User: The target is a bacterial DUF192 domain-containing protein: MKIRTHLKSGMKLVDMKLCGTSLQVEVASTPAEKQKGLMFRQALPENQGMLFRFNKPQQVSFWMDNTAIPLDVGFFTGDGKLREVHSLKPFDLNSVSSKRKDIQYALEVNRGWFKHHCQ

The starting binder is a nanobody, numbered sequentially along its chain: QVQLQESGGGLVQAGGSLRLSCVASGRTFGILNIVWFRQAPGKERKFVAAIQGSNTYYAESVKGRFTISRDNAKNTVHLQMNSLKPEDTAVYYCHSSDDLGEEHYWGKGTQVTVSS

The predicted pose of the binder on its target:
Amino acid sequence: MKIRTHLKSGMKLVDMKLCGTSLQVEVASTPAEKQKGLMFRQALPENQGMLFRFNKPQQVSFWMDNTAIPLDVGFFTGDGKLREVHSLKPFDLNSVSSKRKDIQYALEVNRGWFKHHCQ
Amino acid sequence: QVQLQESGGGLVQAGGSLRLSCVASGRTFGILNIVWFRQAPGKERKFVAAIQGSNTYYAESVKGRFTISRDNAKNTVHLQMNSLKPEDTAVYYCHSSDDLGEEHYWGKGTQVTVSS
Repeated sequence: MKIRTHLKSGMKLVDMKLCGTSLQVEVASTPAEKQKGLMFRQALPENQGMLFRFNKPQQVSFWMDNTAIPLDVGFFTGDGKLREVHSLKPFDLNSVSSKRKDIQYALEVNRGWFKHHCQ
Repeated sequence: QVQLQESGGGLVQAGGSLRLSCVASGRTFGILNIVWFRQAPGKERKFVAAIQGSNTYYAESVKGRFTISRDNAKNTVHLQMNSLKPEDTAVYYCHSSDDLGEEHYWGKGTQVTVSS
């Protein structure tokens, strides 16, 4: 994971490479940042996403409260390996939980991104 | 605290129209952001339409037939339902949550029944 910090209006951006494709991600690290996620956003550019960081290995749960963008979420272990990919439906209040209990990162991207780039 | 109340449900023939209202009362926080859900007997609540600021969003099954709109002066959101089909039969709920998703408010629901 290659980090390039760009601070504009308090936002932290990270350059990363996944499945041979370059991405720019916002990083959600604090509880408030993770809770907010991509709520109230109208769109997400094709190779942008949000990377969620967890301070220890755990089972994680995601929902789409106030979230209009069709998304997929990838769950990663602490070694940076992608373990699970799940679809998230706009405005769906039912949580999608990881099957694993050792997730340390999650990446939200536009729906279809993992299938298109990680096949 | 926010209370939500739906109205405007009823029985209508297929092809007809109904207009639902969701009135918010109690402590409100500026722009009223509302999501309409519906629930048919024995099924999960499903997303229907949402309004966030000036942006509107629709489930595929209702696009072109339903229109969501807001009257901020009256803390009211409307769902205009046209070209109704029997599969639109459900209890319709309005929902709002705060900007961190920590508090969730639901109305009691209003029944919509579409006869063939």

Where do they meet?

Expert: Mostly on target loops. The binder's Val35, Phe47, Ala50, Gln52 and Tyr57 surround the target's Phe91, while its CDR3 reaches the target's Lys36, Asp65 and Asn66. All structures and binding outcomes here are predicted, not measured.

User: Suppose V35Y, A50V, Q52L and S97K are introduced. What happens to binding?

Expert: It is predicted to weaken sharply, with no reliable pose. The binder's Val35, Ala50 and Gln52 normally touch the target's Phe91, and Ser97 hydrogen-bonds to the target's Asp65 and Asn66. Crowding is plausible, but no substitution can be singled out.

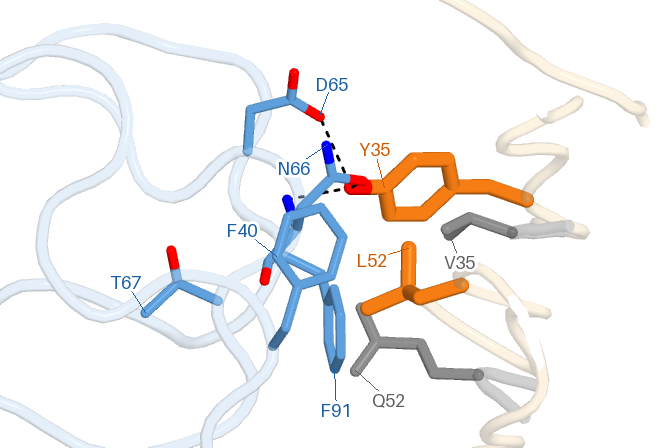
Q52L and V35Y near the target's Phe40, Asn66 and Phe91, with old side chains gray, new ones orange and target residues blue. Here and below, any dashes link polar atoms that lie close in one sampled model; the text follows the consensus of the predictions, so the two can differ.

User: Are F29S, L32N, L100Q and E102Q tolerated without loss of affinity?

Expert: Yes, predicted affinity even improves, making this the baseline. Neither CDR1 position touches the target steadily, though neighboring Asn33 now meets the target's Phe40. In CDR3, Gln100 only grazes the target's Lys36, where leucine rested, and position 102 still skims its Gln35. Ser97 loses its bond to the target's Asp65. These contacts don't clearly explain the gain.

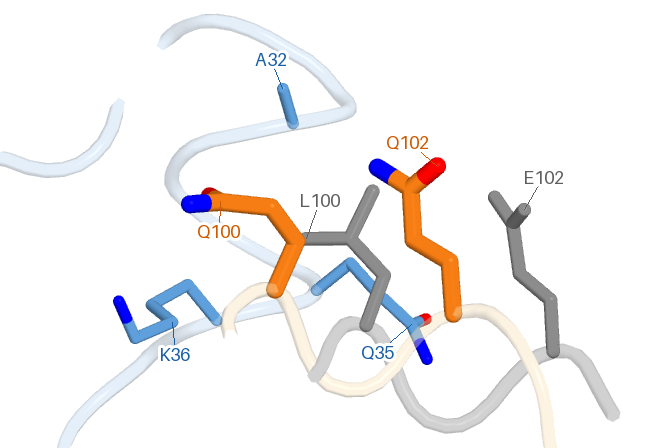
L100Q and E102Q near the target's Ala32, Gln35 and Lys36.

User: Would a mutant with A50K, S97E, D99G and G101S outcompete the baseline?

Expert: No, it is predicted to lose badly, finding no dependable pose. Lysine may fit poorly where the binder's Ala50 meets the target's Phe91. Also at stake are hydrogen bonds from binder Ser97 to target Asn66, and from Gly101's backbone to target Gln35.

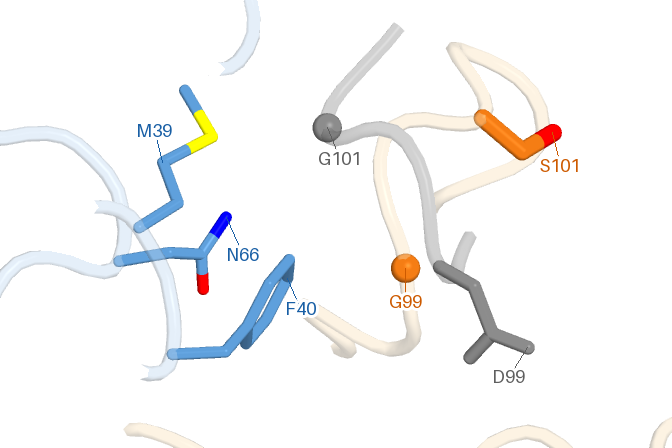
G101S and D99G, overlaid on the baseline pose, near the target's Met39, Phe40 and Asn66.

User: What is your verdict on G101A with H104E: help, hindrance or neither?

Expert: A major hindrance in the prediction, again without a credible pose. The baseline's His104 hydrogen-bonds to the target's Asp65, which could repel a glutamate. Alanine might also disturb Gly101's backbone bond to the target's Gln35.

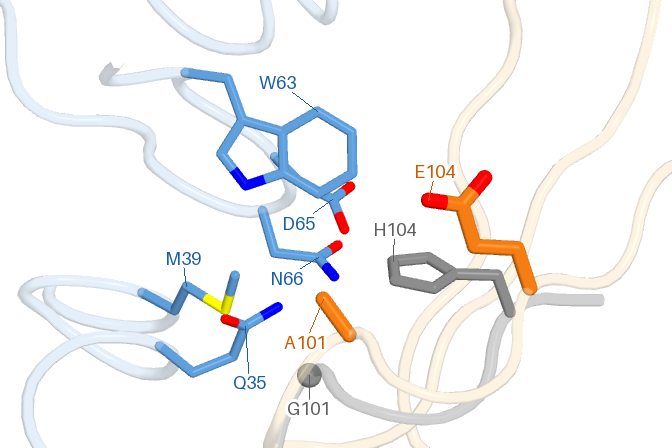
G101A and H104E near the target's Gln35, Trp63 and Asp65.

User: What if CDR2 carries N55Y?

Expert: Little change is expected, so the baseline stays. Tyrosine lies against the target's Gln42 just as asparagine does, suggesting room for a ring but no reward.

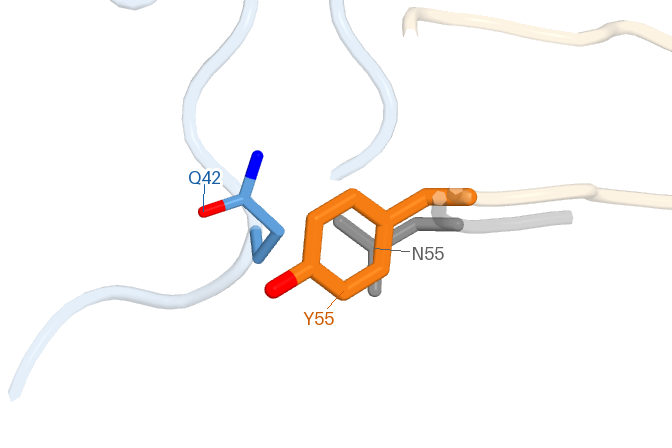
N55Y beside the target's Gln42.

User: Does affinity survive I34V with H104N?

Expert: Yes, computed affinity rises, and both carry forward. Binder position 34 has no steady contact either way. Asn104 gives up histidine's hydrogen bond to the target's Asp65, while Gln100 gains one to the target's Lys36. CDR3 may settle better, though either substitution could be responsible.

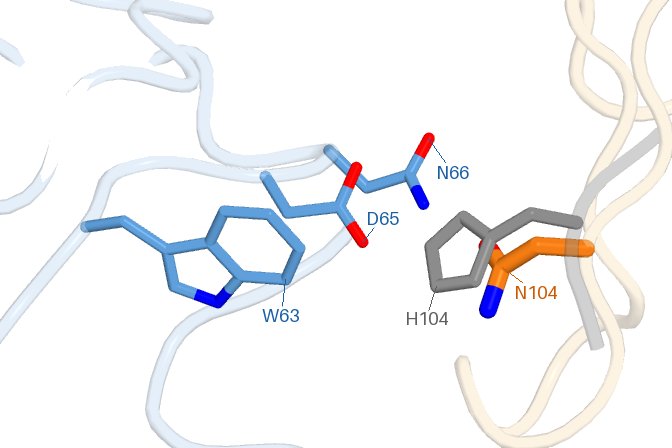
H104N near the target's Trp63, Asp65 and Asn66.

User: Would a G101W mutant beat this baseline?

Expert: No, it is predicted to fall far behind. The binder loses position 101's backbone bond to the target's Gln35 and Gln100's bond to its Lys36, although Asp99 gains a salt bridge with that lysine. Tryptophan finds no lasting contact. The loop probably needs glycine's smallness or backbone freedom.

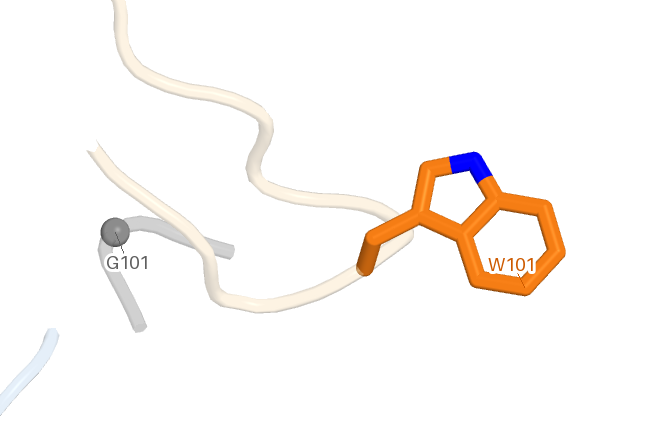
G101W, with the baseline binder overlaid on the mutant's pose and no target residue close enough to draw.

User: Do Y57F and D99G help or hinder?

Expert: They hinder greatly, by the prediction. In CDR2, Phe57 keeps tyrosine's contacts with the target's Ala68 and Phe91. In CDR3, Gly99 loses aspartate's light touch on the target's Phe40, and Gln100's bond to the target's Lys36 disappears. A looser loop is possible, but the missing hydroxyl could matter too.

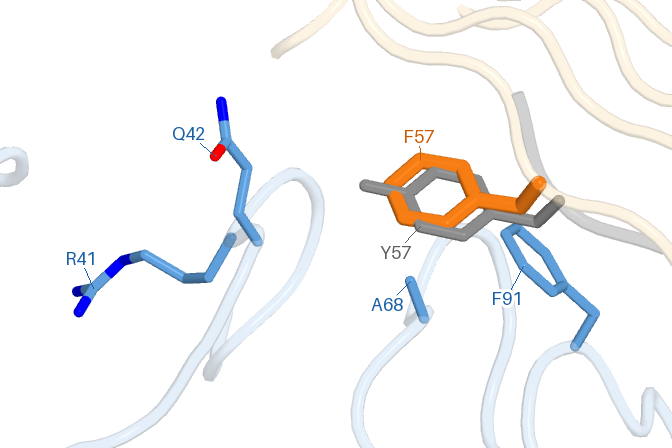
Y57F near the target's Gln42, Ala68 and Phe91.

User: Suppose Q52D, S97T, D99F and G101K go in. What follows?

Expert: Modelled binding weakens greatly. The binder's Phe99 gains packing against the target's Lys36, Met39 and Phe40, and Thr97 keeps the bond to its Asn66. But Asp52 loses the target's Phe91 and Asn66 backbone, and Lys101 loses its Gln35. The added packing apparently cannot compensate.

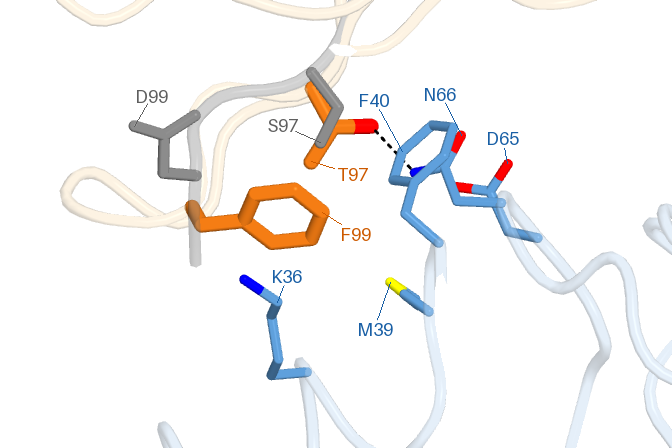
D99F and S97T near the target's Met39, Phe40 and Asn66, with the baseline binder overlaid on the mutant's pose.

User: Is N104S tolerated?

Expert: Yes, and predicted affinity improves, so it joins the baseline. Asparagine only brushes the target's Asp65 and Asn66, and serine has no steady contact. The benefit looks indirect: the binder's Gln102 now rests on the target's Ala32 and hydrogen-bonds to its backbone, perhaps because a smaller residue lets CDR3 shift.

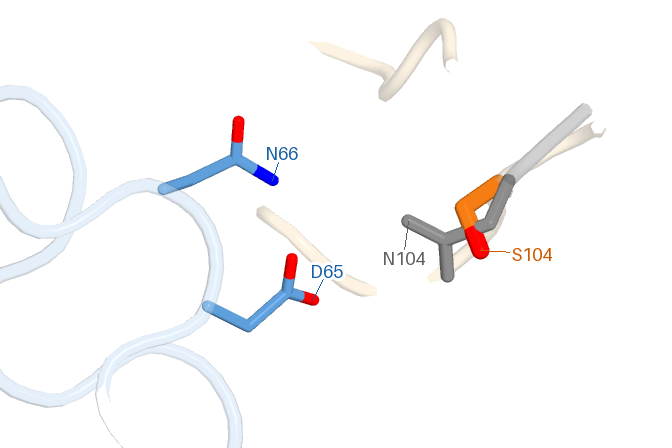
N104S near the target's Asp65 and Asn66.

User: Would G30D, Q100R, G101Y and Q102K together outcompete the baseline?

Expert: No, the mutant is expected to lose heavily. Binder positions 100, 101 and 102 lose their hydrogen bonds to the target's helical Lys36, Gln35 and Ala32, respectively. Position 30 makes no steady contact either way. Losing Gly101 could be enough.

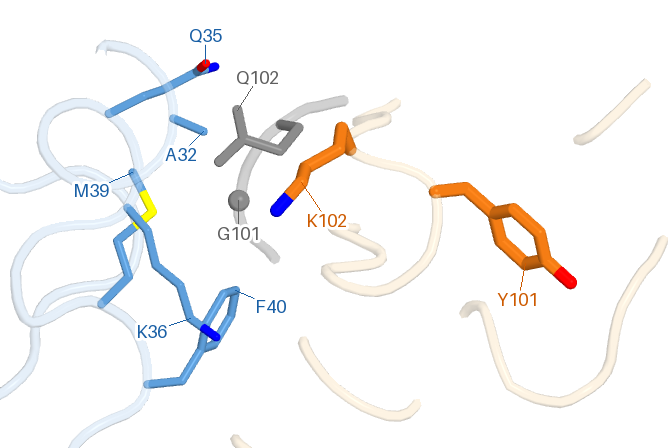
Q102K and G101Y near the target's Ala32, Gln35 and Lys36.

User: Is Q100K a help, a hindrance or neither?

Expert: Neither, in the prediction, and the baseline keeps Gln100. Lysine drops the hydrogen bond to the target's Lys36 and merely grazes that residue and Phe40, so the bond seems dispensable.

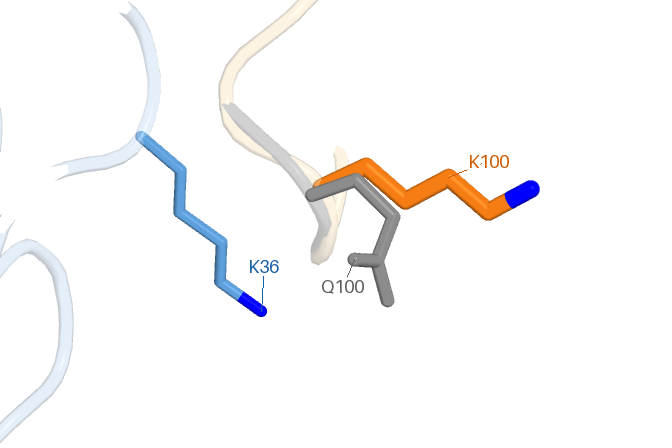
Q100K beside the target's Lys36.

User: What happens with H95Y, S97G, D98N and G101S in CDR3?

Expert: Predicted binding drops steeply. The binder's Tyr95 gains a hydrogen bond to the target's Asp65, and position 98 still skims its Phe40. But Gly97 lacks the hydroxyl for the target's Asn66, and positions 100 to 102 lose their bonds to the helix, which may outweigh the gain.

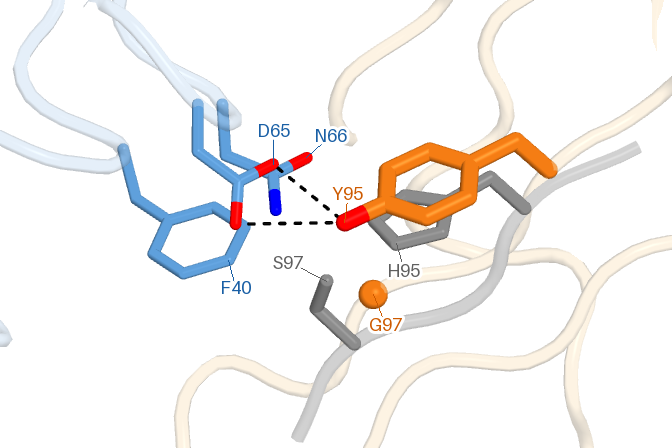
H95Y and S97G near the target's Phe40, Asp65 and Asn66.

User: Can the binder take V35F without losing affinity?

Expert: No, the computed loss is large, and no convincing pose emerges. The binder's Val35 sits against the target's Phe91, where another ring probably has no room. That would also fit the earlier mutant containing V35Y.

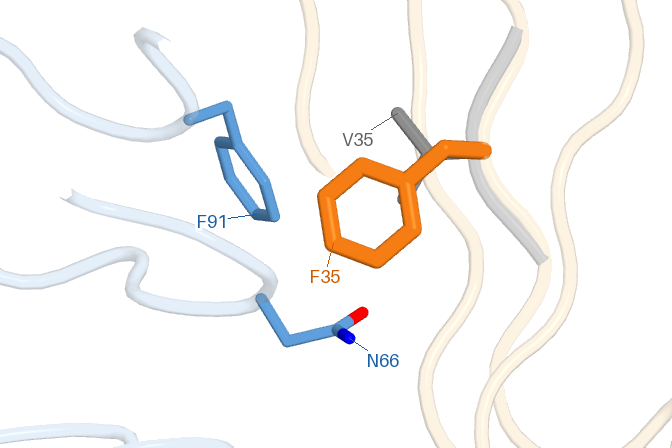
V35F, overlaid on the baseline pose, near the target's Asn66 and Phe91.

User: Would A50F win against the baseline?

Expert: No, it is predicted to trail by far. The binder's Phe50 still touches the target's Phe91, but Gln52 and Tyr57 lose that ring, and Gln52 loses its bond to the target's Asn66 backbone. The extra bulk seems to displace its neighbors.

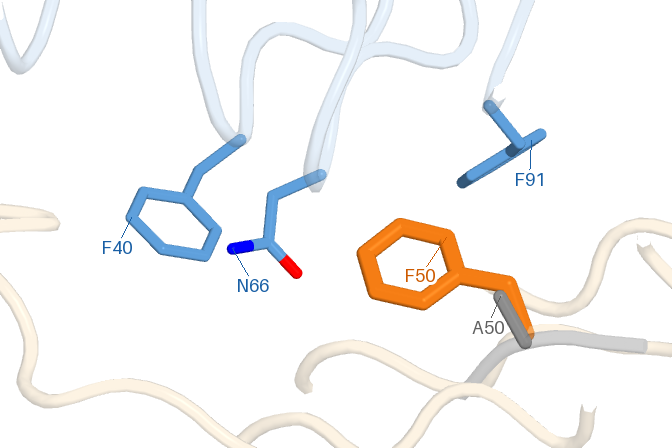
A50F near the target's Phe40, Asn66 and Phe91.

User: And your verdict on Q100Y?

Expert: Neither help nor hindrance is predicted, so the baseline stands. Tyrosine only brushes the target's Lys36 and Phe40, while the binder's Asp99 backbone takes over hydrogen bonding to that lysine. Position 100 appears permissive.

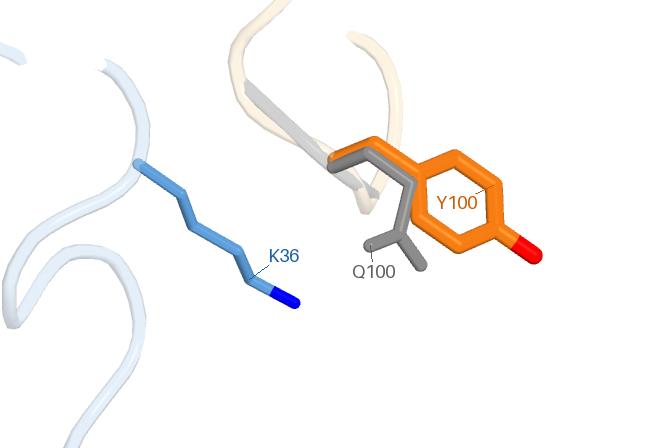
Q100Y beside the target's Lys36.

User: Suppose the binder gets Q52M, S97L, D99Q and G101V. How does it fare?

Expert: Much weaker binding is predicted. The binder's Met52 keeps its packing, and Leu97 and Gln99 settle against the target's Phe40. Yet methionine and leucine cannot supply the former hydrogen bonds to the target's Asn66, and all three CDR3 bonds to the helix vanish. Replacing Gly101 again confounds the result.

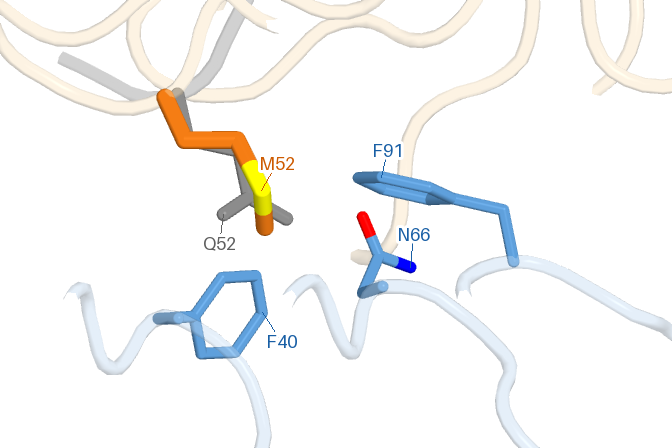
Q52M near the target's Phe40, Asn66 and Phe91.

User: Are G30D, N32D, Q100R and Q102K tolerated?

Expert: No, predicted affinity falls sharply, even with Gly101 intact. The CDR1 aspartates make no steady contact, binder Arg100 loses the bond to target Lys36, and binder Lys102 leaves target Ala32. Since position 100 accepts lysine, Q102K is a suspect, but it is never tested alone.

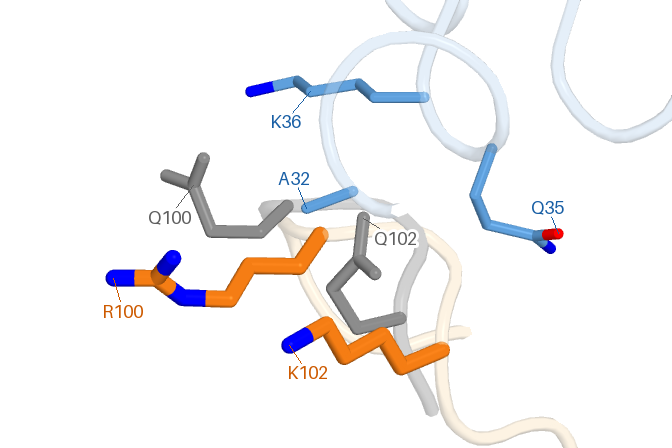
Q102K and Q100R near the target's Ala32, Gln35 and Lys36.

User: Which design comes out best?

Expert: The baseline carrying F29S, L32N, I34V, L100Q, E102Q and H104S. It has a confidently modelled interface and is predicted to bind far better than the start: QVQLQESGGGLVQAGGSLRLSCVASGRTSGINNVVWFRQAPGKERKFVAAIQGSNTYYAESVKGRFTISRDNAKNTVHLQMNSLKPEDTAVYYCHSSDDQGQESYWGKGTQVTVSS

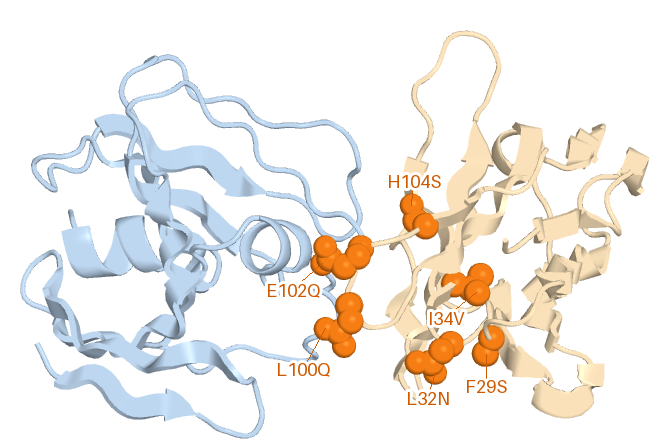
The final complex, with the target pale blue, the binder pale orange and side chains that differ from the start as orange spheres.

User: What does this target want from a binder?

Expert: The predictions favor a snug pocket for the target's Phe91: small Val35 and Ala50, aromatic Phe47 and Tyr57, and Gln52. The binder's Phe37 and Trp106 cover the target's Leu93. Polar Gln52 and Ser97 hydrogen-bond to the target's Asn66, though neither is varied alone.

In CDR3, they favor Gly101 and Gln102 bonding to the target's helix, with a small serine at 104. Binder positions 55 and 100 allow some variety. They disfavor aromatic rings at 35 or 50, and every mutant that replaces Gly101 is predicted to bind far worse.